Designing a minibinder for the IST1 homolog

A leucine flanked by positively charged side chains sits at the heart of the mostly helical site on the target, the IST1 homolog.

Target sequence: MSMLDSFFSKGFKAAKCKTLLKLTIPRIKLLRNRREIQIKQMRRDIAKLLETGQEATARIRVEHIIREEKMMAAQEILELFCELIAVRLPIIEAQRECPLDLKEAISSVCFAAPRCADLPELLQVQMLFVSKYGKEFVAAATELMPDCGVNRQRI

Starting minibinder, 68 residues: DKKDDKKDDDDDDDDDDKKIEKLIKRIAFLLLKLIVRIVKGDTGGDTKKSWKELFKLFDKILKLVDKQ

In silico complex, binder last:
């Protein structure tokens, strides 16, 4: 193969990446809307469980709400990262290496991709970043290696 | 496709891009309608129907993007 073909141009489909990110953003908003309504119902159910003396069951349901709220918070952060990446795609496309100010965003999306089944676009975005930065870069993010850029407190 | 020279199917990627853009704008509109409905207190069956419709639209768009 020619050096130009293996360089960057055939490896990173920036237009596809932009479309996937622009689809992910409203999907996160839709999921948040549904989760908020479901959490309100779960809180009402917990109140009824407490009124009927079912404290152990109520505690289990509270733990479920806490996990759902953490997922919502994480997906709100991912929404911001998807917006940032989409705006900065020309810079990403133009450079060989990952821009330092985008490493957290790109690595966090790659980390989240296998962990957010309800955001199926992210697996395709992850694969596009494999094409751009190589599988070692993406694997470091998905495995939370120390210098990968993912902020563990936020995610 | 590249095999039919029927002279009105060429450049399918450009047509798919425009189709995808229109579908994304439709999602934004349906989301706005959903938010207005929820602000008005409608969280019942019509809201669940709107969620279903929107998730179907996401799947449709994802299939088009996967084709690229």
């Amino acid at each position: 193969m020619s050096m130009l073909d293996s360089f960057f141009s055939k490896g990173f489909k920036a237009a596809k990446c932009k479309t996937l990110l622009k689809l992910t953003i409203p999907r996160i908003k839709l999921l948040r809307n549904r989760r908020e309504i479901q959490i309100k119902q779960m809180r009402r159910d917990i109140a009824k469980l407490l009124e009927t003396g079912q404290e152990a069951t109520a505690r289990i349901r509270v733990e479920h709400i806490i996990r759902e709220e953490k997922m919502m918070a994480a997906q709100e952060i991912l929404e911001l990262f998807c917006e940032l990446i989409a705006v900065r795609l020309p810079i990403i496309e133009a450079q060989r290496e990952c821009p330092l100010d985008l490493k957290e965003a790109i690595s966090s999306v790659c980390f989240a991709a296998p962990r957010c089944a309800d955001l199926p676009e992210l697996l395709q975005v992850q694969m596009l970043f494999v094409s751009k930065y190589g599988k070692e870069f993406v694997a470091a993010a998905t495995e939370l290696m120390p210098d990968c850029g993912v902020n563990r407190q936020r995610i | 496709d590249k095999k039919d020279d029927k002279k009105d199917d060429d450049d399918d990627d450009d047509d798919d891009d425009k189709k995808i853009e229109k579908l994304i704008k439709r999602i934004a509109f349906l989301l706005l309608k959903l938010i207005v409905r929820i602000v008005k207190g409608d969280t019942g069956g019509d809201t669940k129907k709107s969620w279903k419709e929107l998730f179907k639209l996401f799947d449709k768009i994802l299939k088009l993007v996967d084709k690229q």

Every structure and outcome here is a computed prediction, and none has been tested by experiment.

That leucine is target L30, and at the start it is surrounded by L31 from the binder's first helix and W51, L54, F55 and F58 from its second. Each trial makes one or more swaps in the template, meaning the best design so far. Swapped residues always belong to the binder.

Q: What does W51→T/F55→W/F58→S/L62→M do in trial 1?

A: In the second helix, W51 lies against target L30, R34 and I37 and hydrogen bonds to target N33. F55 meets target L30, L31 and R34, F58 covers target L23, P26, R27 and L30, and L62 rests on target P120 and E121. The modelled interface deteriorates sharply, leaving no reliable placement for the binder. Trading large rings for small polar groups probably removes too much nonpolar surface.

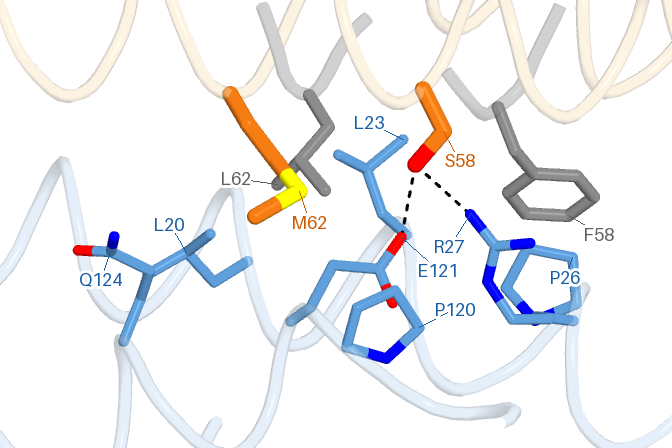
Binder swaps F58→S/L62→M near target L23, P26, R27, P120 and E121, with old side chains gray, new ones orange and target residues blue. Throughout, dashed lines are the polar contacts of just the one model drawn; a bond that most other predictions lack is treated as absent in the text.

Q: How does L31→P/L54→R fare in trial 2?

A: These binder leucines reach target L30 from different helices. Replacing them is predicted to weaken binding greatly, and the new contacts are uncertain. Either swap could be responsible, since proline disrupts a helix and arginine brings charge to a nonpolar contact.

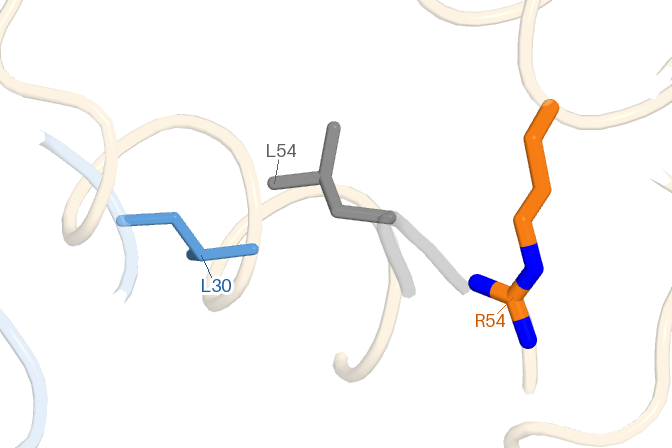
L54→R beside target L30, overlaid on the template's pose.

Q: Trial 3 makes I27→R/F58→Y/D59→Q/L62→R. What follows?

A: I27, in the first helix, grazes target L23 and P26, and D59 just reaches target R27. F58 occupies the patch between target L23 and L30, while L62 meets target P120 and E121. The modelled interface deteriorates badly, with no clear docking position. The added arginines may suit neither the nonpolar contacts nor the site's positive charge.

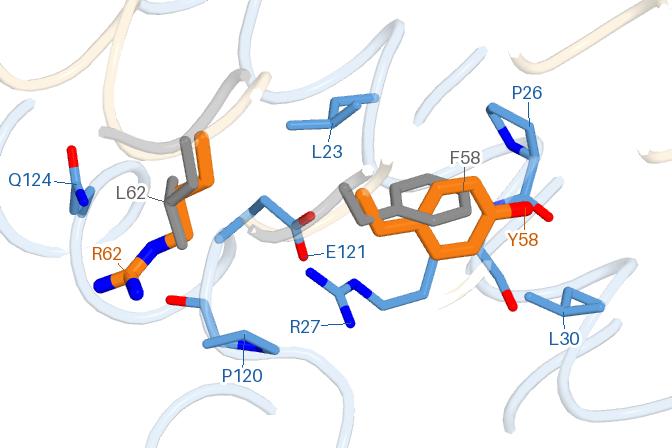
F58→Y/L62→R on the template's pose, with target L23, R27, P120 and E121.

Q: What comes of W51→Y/L54→M/F58→E/I61→F in trial 4?

A: W51, L54 and F58 gather around target L30, and I61, farther along the second helix, leans on target L23. Predicted binding is much weaker, and the binder has no dependable pose. Glutamate on a largely nonpolar patch and extra bulk at position 61 are both plausible causes.

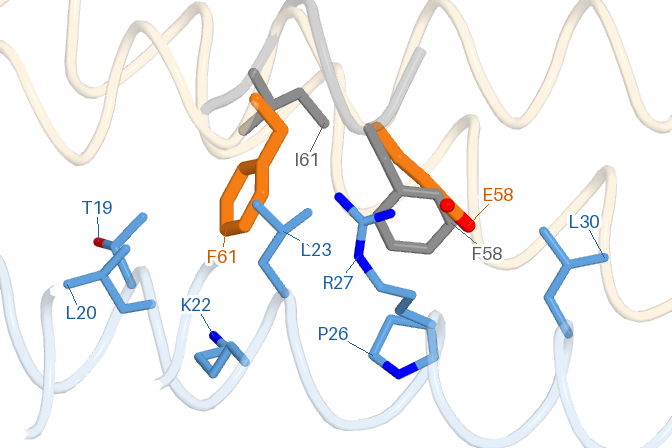
F58→E/I61→F on the template's pose, near target L23, P26, R27 and L30.

Q: And I24→V/L54→R/F58→D/L62→Q in trial 5?

A: I24, in the first helix, has no consistent contact with the target. L54 and F58 share target L30, and L62 sits against target P120 and E121. The modelled interface deteriorates severely and its geometry becomes uncertain, probably because much of the second helix's hydrophobic face turns polar or charged.

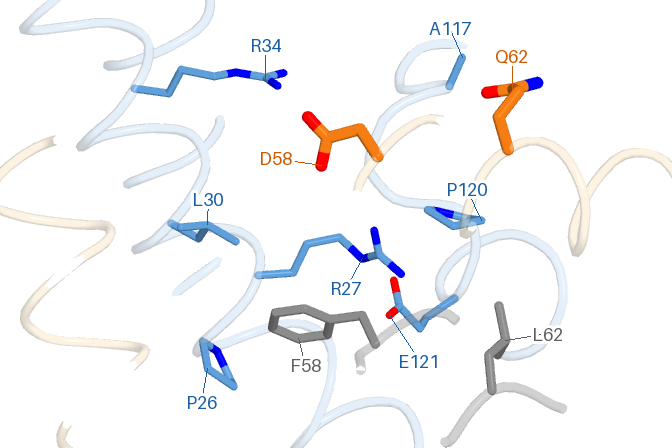
F58→D/L62→Q on the template's pose, among target R27, L30, P120 and E121.

Q: What is the effect of D59→W/L62→F in trial 6?

A: D59 brushes target R27, and L62 contacts target P120 and E121. The pair of swaps is predicted to weaken binding by a wide margin. No trustworthy pose emerges, but the rings may be too bulky here, and a negative charge near target R27 is also lost.

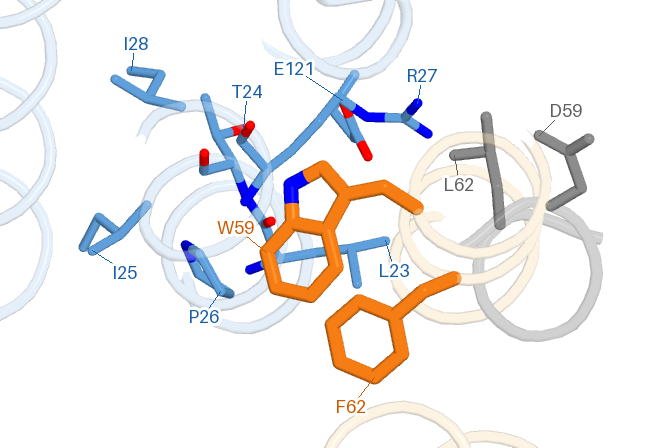
D59→W/L62→F on the template's pose, with target L23, R27 and E121.

Q: Where does I20→Y/F55→E/F58→I/D66→K lead in trial 7?

A: I20 lightly touches target T19, as D66 does target K16 and Q124. F55 and F58 together cover the target helix from L23 to R34. A large deterioration of the modelled interface follows, with no contacts that can be assigned. Losing both rings while placing lysine near target K16 may be too much for this template, though no single swap can be blamed.

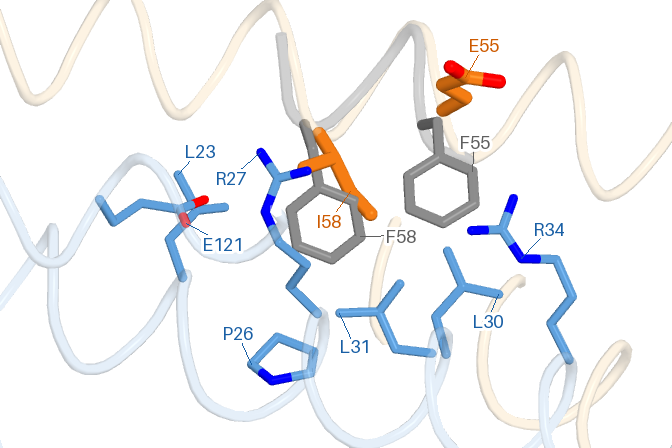
F55→E/F58→I on the template's pose, facing target L23, R27, L30 and R34.

Q: What does D66→N do on its own in trial 8?

A: D66, near the end of the second helix, has only glancing contact with target K16 and Q124. Predicted binding is essentially unchanged, so the swap is not kept. The asparagine does settle against target Q124, which suggests that this peripheral contact adds little overall.

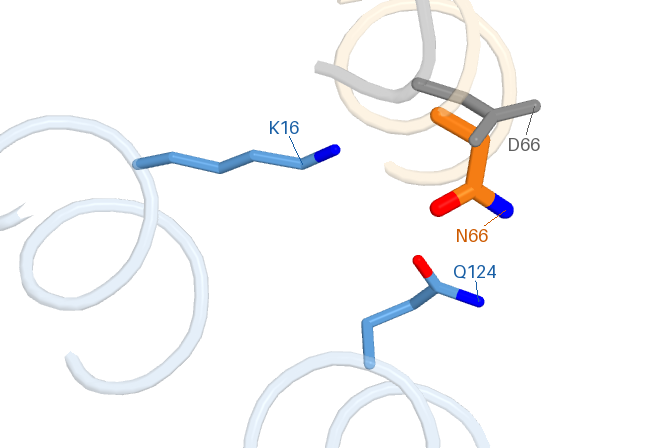
D66→N with target K16 and Q124.

Q: How does L34→W turn out in trial 9?

A: L34, in the first helix, skims target L30 and N33. The modelled interface deteriorates, and the tryptophan cannot be placed with confidence. A light contact need not mean spare room, and the large ring may crowd its neighbours.

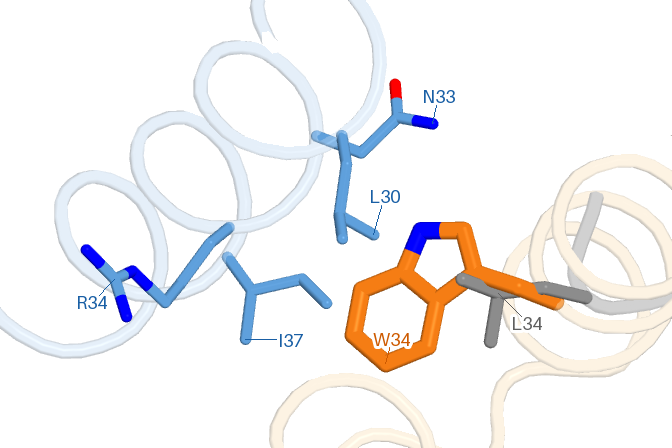
L34→W near target L30, N33, R34 and I37.

Q: Trial 10 pairs T47→W/D59→Y. What happens?

A: T47, early in the second helix, just reaches target I37, and D59 grazes target R27. Binding is predicted to weaken steeply, with no settled pose. As in trial 6, added bulk or the loss of the aspartate could explain it.

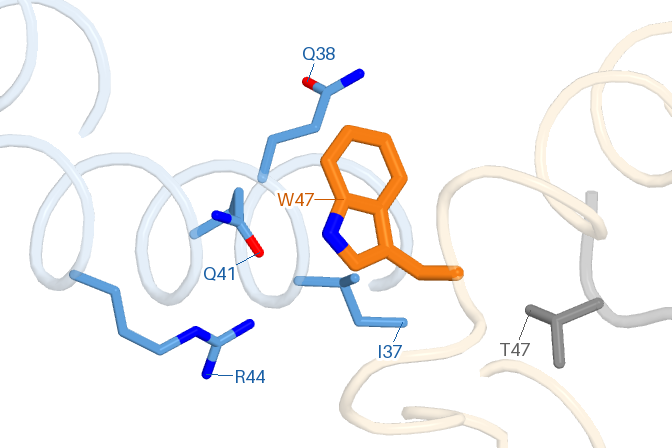
T47→W on the template's pose, beside target I37, Q38, Q41 and R44.

Q: What about L34→Y/I38→F/T47→I/F58→N in trial 11?

A: L34 lies at the edge of target L30 and N33. I38 presses on target I37, which T47 only brushes, and F58 spans target L23 to L30. These swaps are predicted to weaken binding, and the docking becomes unclear. Larger rings on the first helix and a polar residue at 58 may each contribute.

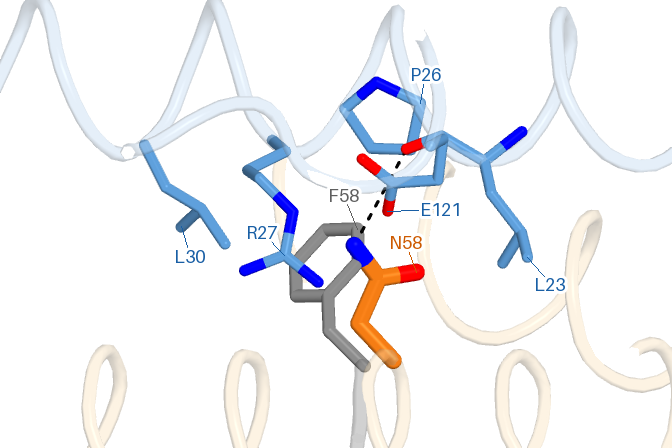
F58→N facing target L23, P26, R27 and L30.

Q: What results from I20→F/F55→L/L62→I/V65→H in trial 12?

A: I20 skims target T19, F55 lies on target L30, L31 and R34, L62 meets target P120 and E121, and V65 nestles against target K16 and L20. The modelled interface deteriorates greatly, leaving no reliable contacts to explain why. Histidine may fit poorly against target L20, or the other swaps may spoil the shape despite staying hydrophobic.

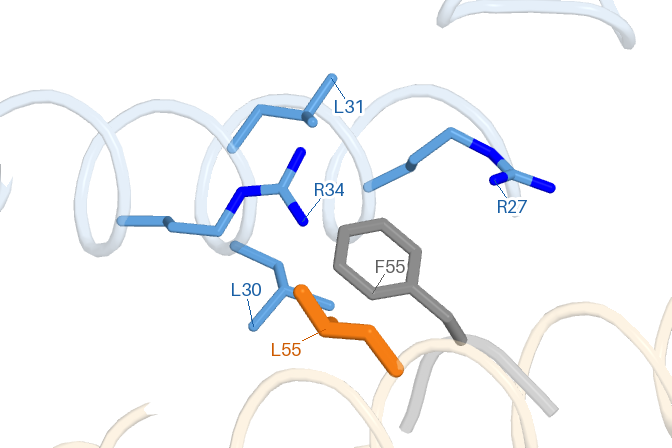
F55→L on the template's pose, with target R27, L30, L31 and R34.

Q: How does the design respond to T47→N/L54→R/L62→Q/Q68→L in trial 13?

A: T47 lightly touches target I37, and the terminal Q68 does the same with target K13 and K16. L54 rests on target L30, and L62 on target P120 and E121. Predicted binding becomes far weaker, and the binder's position is uncertain. As in trial 5, replacing both leucines with charged or polar side chains is a likely cost.

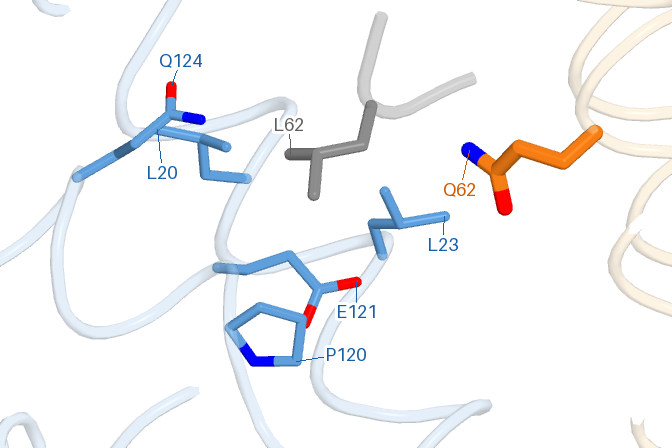
L62→Q on the template's pose, near target L20, P120, E121 and Q124.

Q: What does I61→F alone do in trial 14?

A: I61 sits against target L23. With this single swap the modelled interface deteriorates sharply, and no convincing pose remains. Since the side chain stays hydrophobic, size or shape is the likely problem: the ring may hold the helix away from the target.

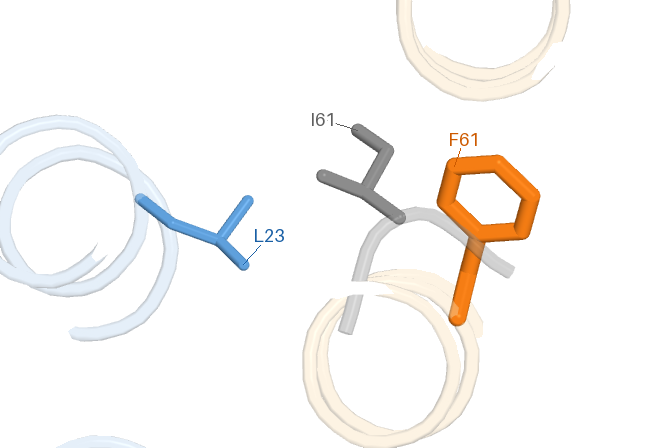
I61→F on the template's pose, beside target L23.

Q: Trial 15 makes L54→W/Q68→E. With what effect?

A: L54 contacts target L30, while Q68 grazes target K13 and K16. The swaps are predicted to weaken binding greatly, and the new contacts are unresolved. Glutamate ought to be compatible with nearby lysines, so crowding by tryptophan seems the likelier cause, though it is not tested alone.

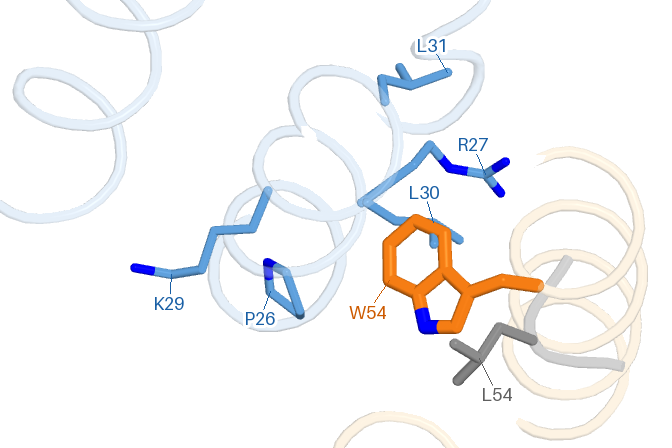
L54→W on the template's pose, near target P26, K29 and L30.

Q: What does I61→A alone do in trial 16?

A: The template is still the starting design, with I61 against target L23. The modelled interface improves greatly, and this variant becomes the template. Alanine still touches target L23, and binder L31 gains a contact with target K29. A smaller side chain probably lets the binder seat itself more snugly, which also fits the opposite result with phenylalanine.

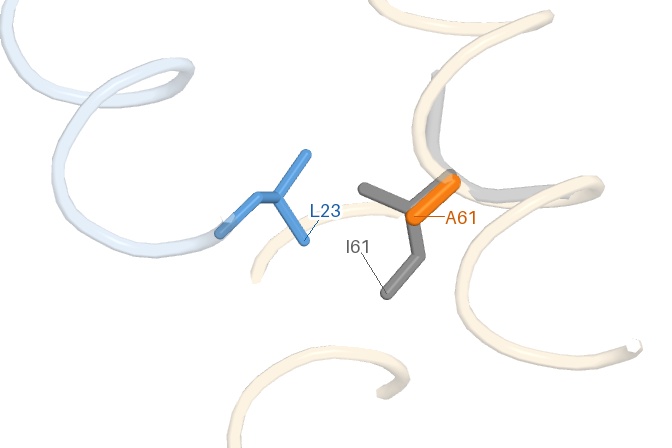
I61→A beside target L23.

Q: How does L54→I/Q68→L fare in trial 17?

A: In the template carrying A61, L54 lies on target L30 and the backbone of Q68 hydrogen bonds to target K13. The swaps are predicted to strengthen binding, and both are carried forward. I54 and L68 keep those same contacts, a backbone bond needing no particular side chain. Elsewhere, binder T43 loses its contact with target I37, as does F58 with target L30. The contacts do not explain the gain, and neither swap can be credited alone.

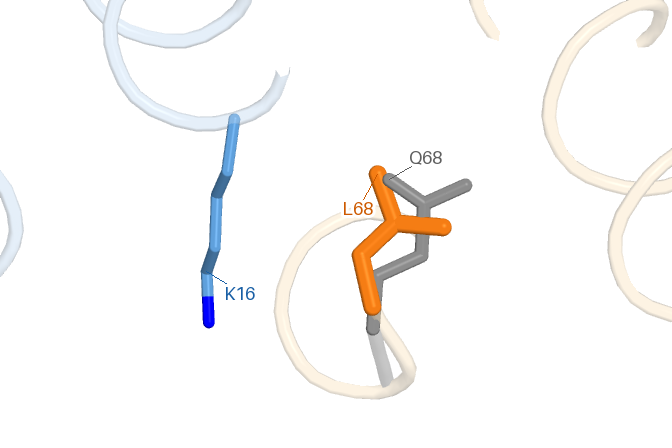
Q68→L with target K16.

Q: What comes of W51→Q/F55→E/F58→L/D66→T in trial 18?

A: In the template carrying I54, A61 and L68, W51 covers target L30, R34 and I37 and hydrogen bonds to target N33. F55 meets target L30, L31 and R34, F58 lies on target L23, P26 and R27, and D66 hydrogen bonds to target Q124. The modelled interface improves, and all four swaps join the template.

Q51 rests on target L30, E55 forms a salt bridge with target R34, L58 contacts target L23 and R27, and T66 only brushes target K16 and Q124. Elsewhere, binder D59 gains a salt bridge with target R27, I38 meets target N33 and T43 returns to target I37, while binder L31 leaves target L30. Pairing the arginines with acids plausibly outweighs the lost aromatic surface, though no swap is isolated. F55→E also appears in trial 7, where predicted binding weakens greatly, so any benefit probably depends on the surrounding residues.

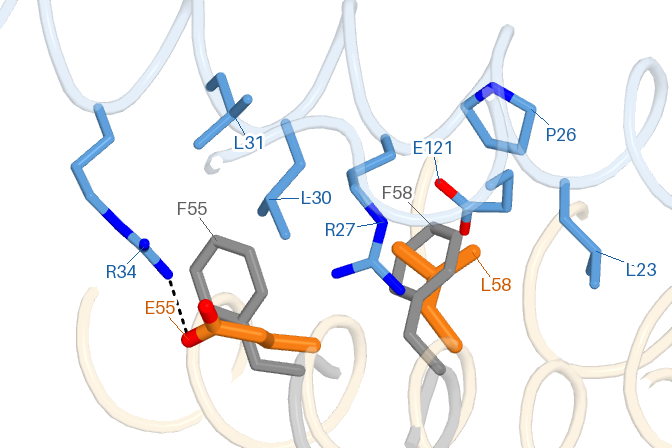
F55→E/F58→L with target L23, R27, L30 and R34.

The best design overall comes from trial 18 and carries W51→Q/L54→I/F55→E/F58→L/I61→A/D66→T/Q68→L. Its interface is modelled with confidence, and it is predicted to bind far more strongly than the start.

Final sequence: DKKDDKKDDDDDDDDDDKKIEKLIKRIAFLLLKLIVRIVKGDTGGDTKKSQKEIEKLLDKALKLVTKL

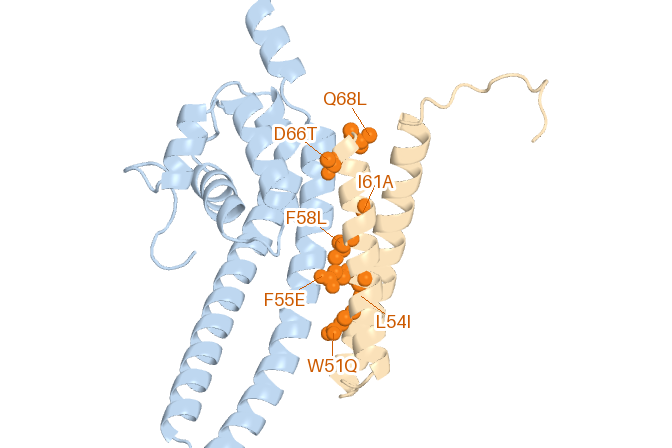
The whole final complex, with the target pale blue, the binder pale orange and side chains that differ from the start as orange spheres.

For this target, the predictions favor a helical face of modestly sized, mostly nonpolar side chains. The clearest preference is for a small residue at binder position 61, against target L23. Around it, I54 and Q51 cover target L30, L58 meets target L23 and R27, L62 rests on target P120 and E121, and V65 fits against target K16, T19 and L20. From the first helix, I24, I27, L31 and I38 line the target's L23, P26, K29 and N33. At the ends of the site, binder T43 touches target I37 and the backbone of L68 bonds to target K13.

Beside this face, the favored design places acids at binder positions 55 and 59, opposite target R34 and R27, and does without the starting aromatic rings at 51, 55 and 58. Position 66 appears tolerant of small polar residues.

The predictions argue most directly against phenylalanine at binder position 61 and tryptophan at 34. With less certainty, because the swaps come in groups, they also disfavor proline at 31, arginine or tryptophan at 54, polar or charged residues at 58, aromatic rings at 59, and replacing the leucine at 62.